# Mutating a helical minibinder against a response regulator

A single histidine stood out on the target, a response regulator from Ignavibacteria: side chains from both helices of an 80-residue minibinder gathered around it. Nothing was tested at the bench, so all structures and effects on binding described here are computed predictions.

Target sequence: MNILIVDDNVNVRHMIKEMLADFVNEIYECSDGLSAVEFYQKYQPDVVLMDIKMKKLNGLLATERIMRIDAKAKVIIVSNYDDDFMRTETKRIGAIQYFKKEDIHKLPEYIKVISKN

Starting binder: NKEIKKFIEKILKAMLRIMFKIMEELDEVEKKLEEDGDNEELKEEKEILENILTILLSIFKIFLKLYQKIVEEEKEEEEQ

This is the structural model for those sequences.
């Protein structure tokens, strides 16, 4: 399984890499929504971990663009926003899951489940 | 086991809140350093925050491994 991490904070990306290192083959990284779309097309990752607040293009818009390119894309939203609003927006744009950053300790188990398909 | 798992999860969530706050502070310090790259107070603040974050991440990974073992054991018991 190959993963793309999209977050403008280098320390957030480092923590996520440390959490997933034993479960994934390759981890690609970028820091903004426009790069996320480009990296998705270039590397065709199995899963995208998408932050919302980013420079240039926000994560919801980046997700919408990725879903237009590949309707089967597996995008997981990672955010600090309100749970109810974010759950509605996540479903509307076609992302497969939403995690609050404070609940990201649950991410490794979720990744294992979806890798089994 | 449910009481231990719940306790470890409380620790993990508290650590995540602290670590993410430090990461946000680091991001702000980095932005200020882009505009004032010779500011020694900002460089010292950055280094302190990075050191604290490194320590917290090391501890977090220990608790995360414990949490994951408990989750895996629960799954094995349910399959039995």
């Amino acid at each position: 399984m190959n993963i793309l991490i999209v977050d403008d904070n280098v320390n957030v990306r480092h923590m996520i890499k440390e959490m997933l290192a034993d479960f994934v083959n390759e981890i690609y990284e970028c820091s903004d929504g426009l790069s996320a779309v480009e990296f998705y097309q270039k590397y065709q990752p199995d899963v995208v971990l998408m932050d919302i607040k980013m420079k240039k293009l926000n994560g919801l818009l980046a997700t919408e663009r990725i879903m237009r390119i590949d309707a089967k894309a597996k995008v997981i939203i990672v955010s600090n926003y309100d749970d109810d609003f974010m759950r509605t927006e996540t479903k509307r744009i076609g992302a497969i899951q939403y995690f609050k950053k404070e609940d990201i300790h649950k991410l490794p188990e979720y990744i294992k489940v979806i890798s089994k398909n | 086991n449910k009481e231990i798992k719940k306790f470890i999860e409380k620790i993990l969530k508290a650590m995540l809140r602290i670590m993410f706050k430090i990461m946000e502070e680091l991001d702000e310090v980095e932005k200020k350093l882009e505009e004032d790259g010779d500011n020694e107070e900002l460089k010292e603040e950055k280094e302190i925050l990075e050191n604290i974050l490194t320590i917290l991440l090391s501890i977090f990974k220990i608790f995360l491994k414990l949490y994951q073992k408990i989750v895996e054991e629960e799954k094995e018991e349910e399959e039995q």

That histidine was H105. The binder's first helix ran from it across a nonpolar patch formed by target V12, M15 and I104, while the second covered target M19 and formed salt bridges with target E18, E109 and K112. A script made each design by mutating the current lead, initially the starting binder.

## Design 1: F20->N and L26->S

Together, F20->N and L26->S in the first helix were predicted to weaken binding. Binder F20 had rested against target V12, M15, K101 and I104, whereas the smaller, polar asparagine only grazed that area. S26 gained a hydrogen bond to target N11, which probably could not repay the lost packing.

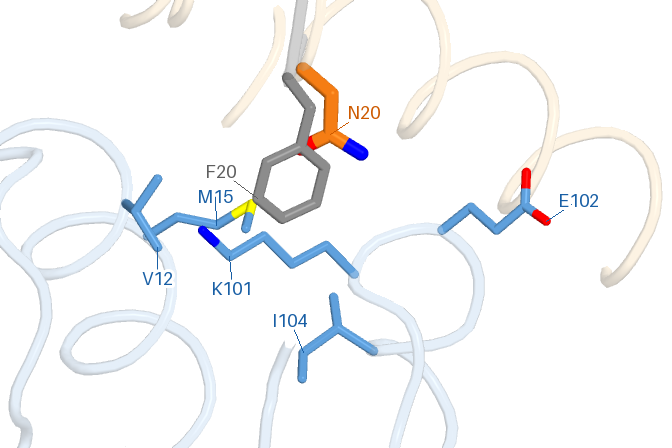
F20->N beside target V12, M15, K101, E102 and I104, with the old side chain gray, the new one orange and target residues blue. These views use one predicted model apiece and draw its polar contacts as dashes; some don't hold up in repeat predictions, and the text doesn't count them.

## Design 2: M19->F

The first-helix mutation M19->F was expected to give a much weaker binder. Methionine had only brushed target M15, and phenylalanine pressed against it. However, binder L16 lost target H105, and binder M23 lost both its backbone hydrogen bond to target N9 and its contact with M15. The rigid ring may have displaced its neighbors.

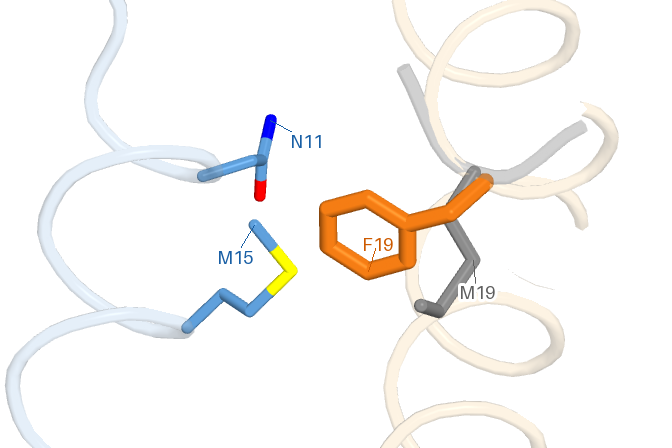
M19->F near target N11 and M15.

## Design 3: L64->E and E72->K

In the second helix, L64->E with E72->K was predicted to weaken binding greatly. Leucine had covered target M19 and H105, which glutamate scarcely reached, and K72 gave up the salt bridge to target K112. Either a charge on a nonpolar surface or the charge reversal could have been costly.

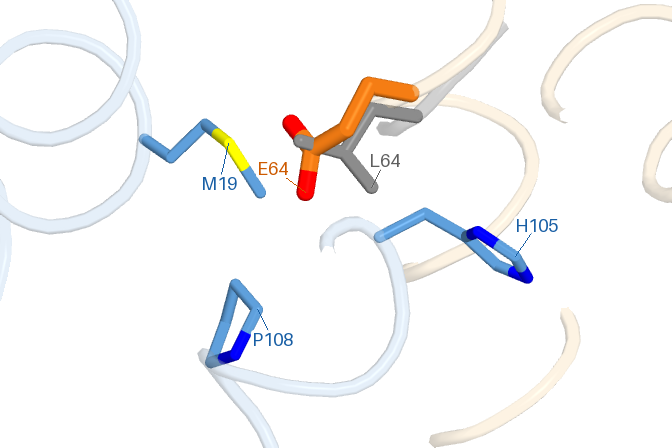
L64->E with target M19, H105 and P108.

## Design 4: F20->W and Y67->N

Predicted binding was about the same with F20->W and Y67->N, one in each helix. Tryptophan kept phenylalanine's partners and added a hydrogen bond to the backbone of target K101, while N67 let go of target H105. The patch apparently accepted a larger ring, though a gain and a loss may have canceled.

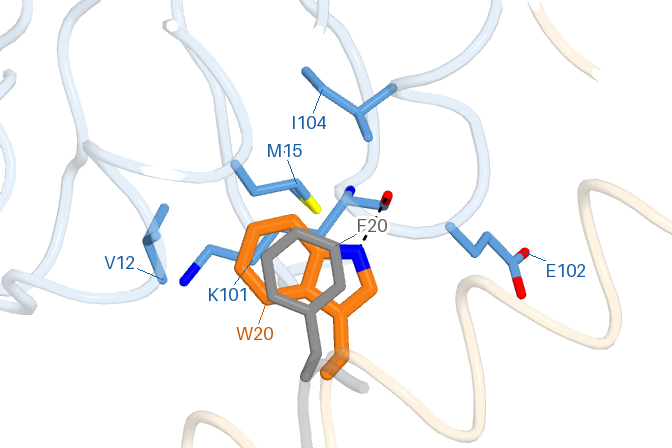
F20->W among target V12, M15, K101, E102 and I104.

## Design 5: F20->S and Y67->H

At the same positions, F20->S and Y67->H were expected to make a far weaker binder. It could not be placed reliably on the target, so its contacts could not be read. Replacing the ring on the nonpolar patch with a tiny polar serine was a plausible cause.

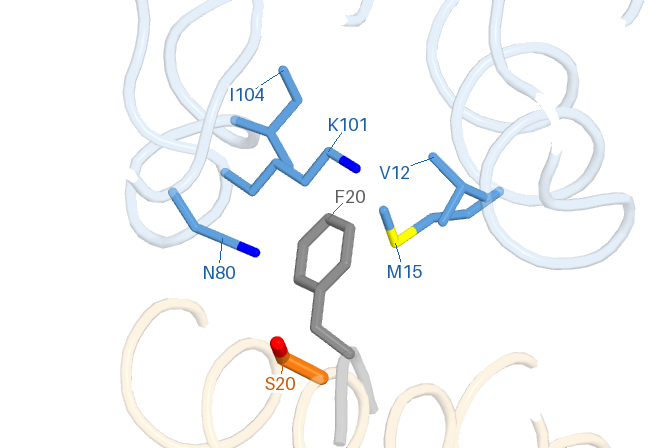
F20->S with target V12, M15, N80, K101 and I104.

## Design 6: E72->T

Late in the second helix, E72->T left predicted binding essentially unchanged. The salt bridge to target K112 disappeared, so it seemed dispensable. This pointed toward L64->E as the trouble in design 3, although threonine did not test the effect of a positive charge.

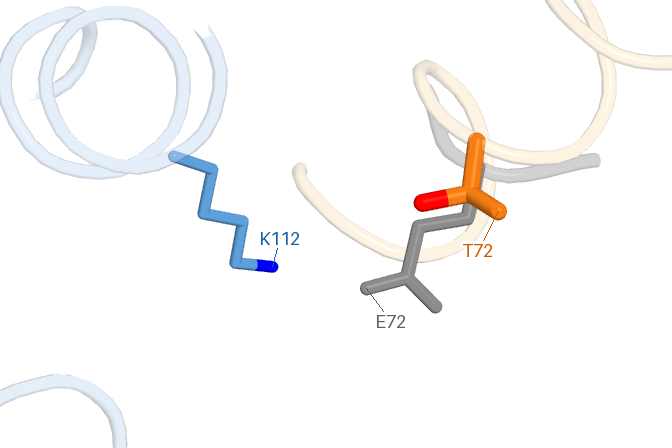
E72->T and target K112.

## Design 7: F20->E and L26->D

The first-helix pair F20->E and L26->D was predicted to weaken binding sharply. The acids formed hydrogen bonds to target N80 and N11, respectively, but the aromatic packing vanished and binder L16 and M23 also lost contacts. Charged groups are costly to strip of water, which probably made glutamate a poor match for the patch.

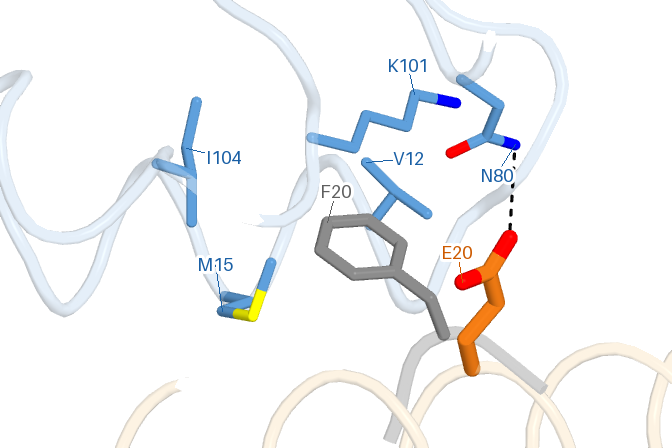
F20->E near target V12, M15, N80, K101 and I104.

## Design 8: V71->N

With V71->N in the second helix, binding was expected to stay about level. A hydrogen bond to target E109 replaced valine's packing there, and binder E72 lost its salt bridge. This charged edge seemed to tolerate either chemistry, and the starting binder remained the current lead.

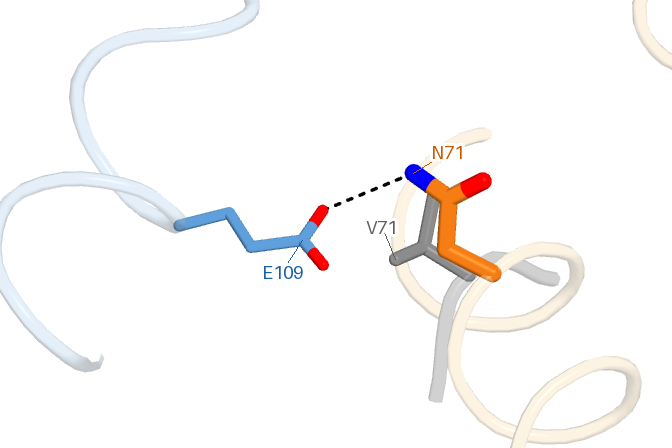
V71->N beside target E109.

## Design 9: D27->Q

D27->Q in the first helix was predicted to strengthen binding. Aspartate had hardly reached target N9. Glutamine lay against it and hydrogen-bonded to both the side chain and backbone of target D8, while binder M19 settled onto target M15. A longer, neutral amide probably suited this acid-bearing loop better than another acid did. This design became the current lead.

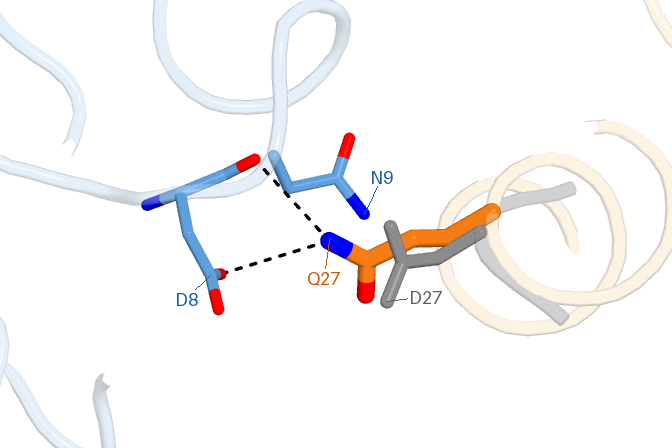
D27->Q with target D8 and N9.

## Design 10: M19->F and K61->R

Adding M19->F and K61->R, one per helix, was expected to produce a much weaker binder. F19 touched target M15 as methionine had, but binder F20 lost target I104, and binder M23 and Q27 each lost a hydrogen bond. Arginine also failed to keep lysine's salt bridge to target E18. The disruption echoed design 2, leaving arginine's share uncertain.

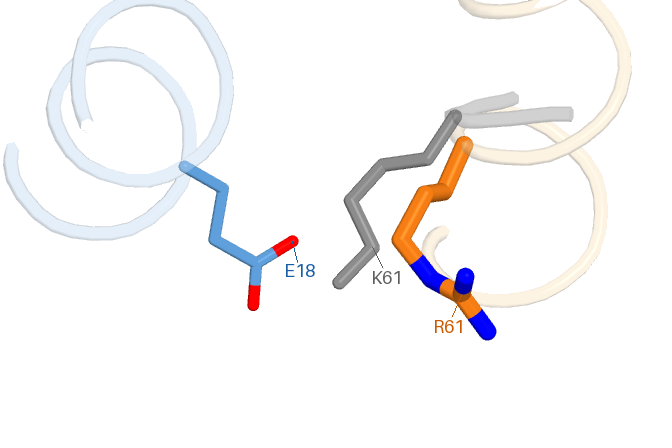
K61->R near target E18.

## Design 11: F20->Y and M23->A

A stronger binder was expected from F20->Y and M23->A, a turn apart in the first helix. Tyrosine retained phenylalanine's partners. Alanine gave up target V12 and M15 but kept its contact with N11 and the backbone hydrogen bond to N9. Binder L26 and E30 now engaged target N11, and binder K13 reached target E102, though binder L16 and L53 each lost a contact.

Shrinking residue 23 may have let the helix settle differently, but neither mutation was tested alone. Both joined Q27 in the current lead.

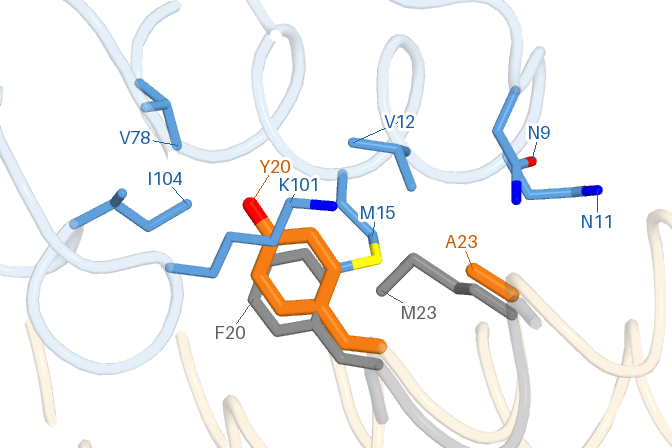
F20->Y and M23->A amid target N9, N11, V12, M15, V78, K101 and I104.

## Design 12: E24->H and Y67->F

E24->H in the first helix and Y67->F in the second made little difference to predicted binding. Residue 24 stayed at the fringe near target N9. F67 still leaned on target H105, suggesting that the tyrosine hydroxyl mattered little.

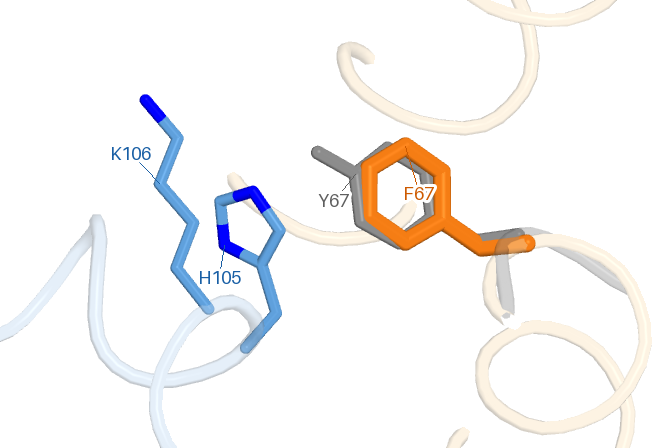
Y67->F beside target H105 and K106.

## Design 13: K21->S and E41->S

The design carrying K21->S and E41->S, in the first and second helices, was expected to bind much like the current lead. Neither position made lasting contact with the target before or after, which probably explained the result.

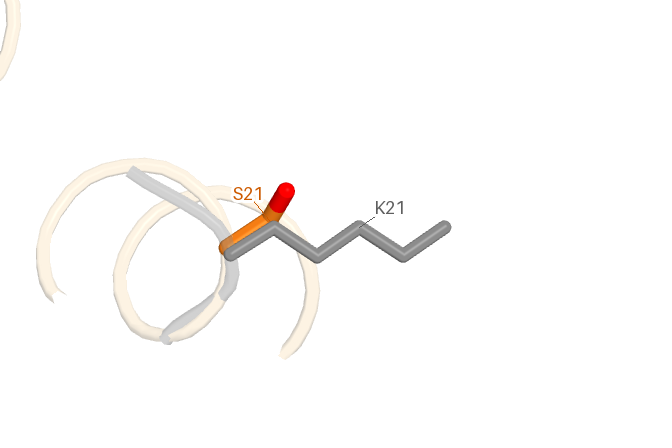
K21->S, with no target residue near enough to draw.

## Design 14: K13->Q

K13->Q in the first helix was predicted neither to strengthen nor to weaken binding appreciably. Glutamine stayed against target H105, lost E102, and replaced the salt bridge to D103 with a hydrogen bond. A neutral polar partner appeared sufficient.

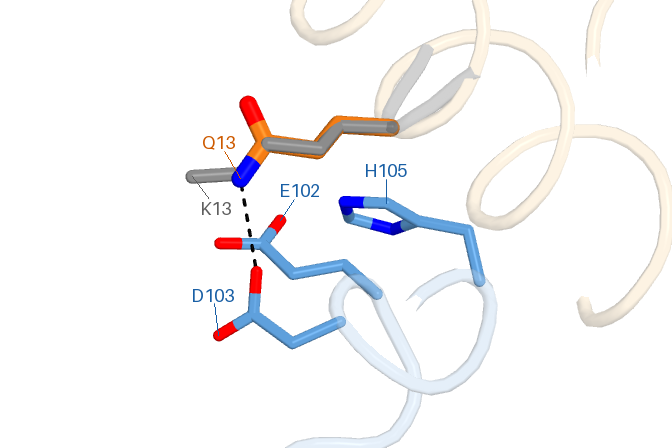
K13->Q with target E102, D103 and H105.

## Design 15: L57->I and K75->E

Predicted binding held steady after L57->I and K75->E in the second helix. Isoleucine preserved the packing against target M15 and E18. E75 turned a salt bridge with target E109 into a meeting of like charges, perhaps tolerated because water screened this end of the helix.

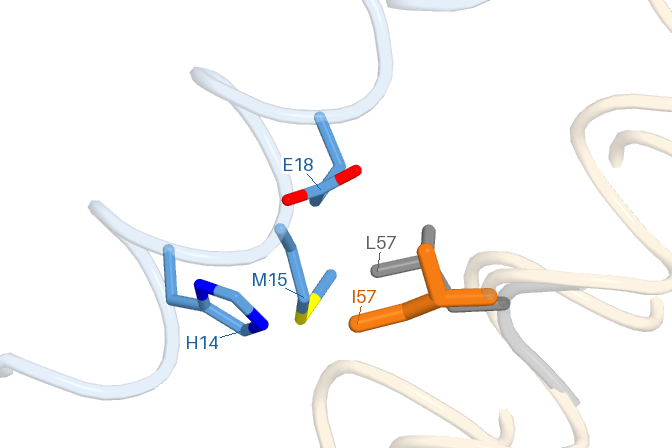
L57->I near target H14, M15 and E18.

## Design 16: L16->Q and Y20->L

Combining L16->Q and Y20->L in the first helix was predicted to weaken binding. Glutamine traded packing against target I104 and H105 for hydrogen bonds to H105 and the nearby backbone. L20 kept target M15 and K101 but lost V12 and I104. Both mutations thus withdrew from I104, and the new polar bonds apparently did not compensate.

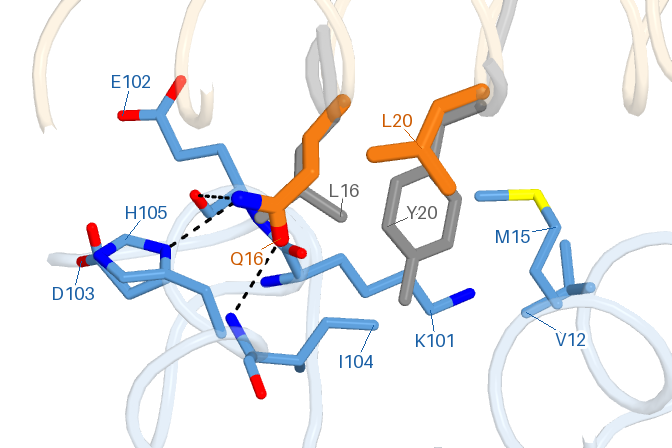
L16->Q and Y20->L with target V12, M15 and K101 through H105.

## Design 17: L57->V

The second-helix mutation L57->V was expected to give a comparable binder. The shorter valine kept target E18 but no longer reached M15, while binder K61 gained packing against E18. Contact with M15 from this position seemed optional, and the current lead stood.

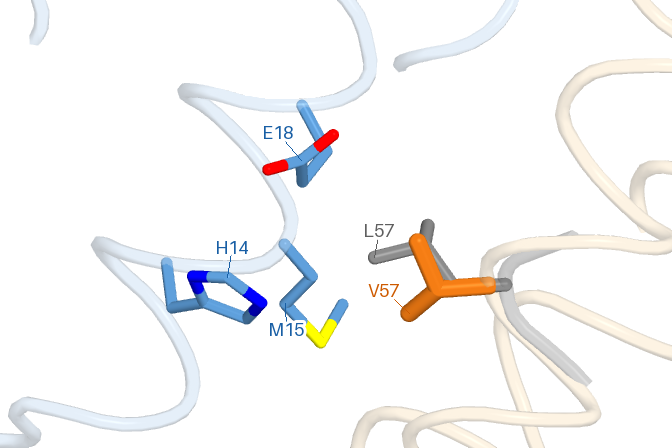
L57->V beside target H14, M15 and E18.

## The final design and what the target wants

The best overall was design 11, carrying F20->Y, M23->A and D27->Q. Its interface was modeled with confidence, and it was expected to be a stronger binder than the start.

Final sequence: NKEIKKFIEKILKAMLRIMYKIAEELQEVEKKLEEDGDNEELKEEKEILENILTILLSIFKIFLKLYQKIVEEEKEEEEQ

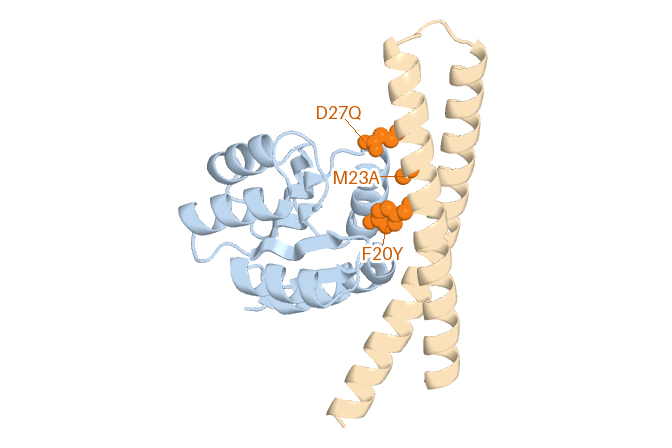
The final complex, with the target pale blue, the binder pale orange and the mutated side chains as orange spheres.

The predictions favored an aromatic ring at binder position 20, over target V12, M15, K101 and I104, with tyrosine doing best when paired with alanine at 23. They also favored glutamine at 27 for the target's D8 and N9 loop, the only gain traced to a single mutation. Leucines at binder 16 and 64, flanking target H105, appeared worth keeping, although that evidence, like the evidence for position 20, came from paired mutations.

Binder positions 13, 57, 67, 71, 72 and 75 each tolerated some change. The predictions argued against phenylalanine at binder 19, non-aromatic residues at 20, and trading central nonpolar packing for polar or charged groups, even when new hydrogen bonds formed.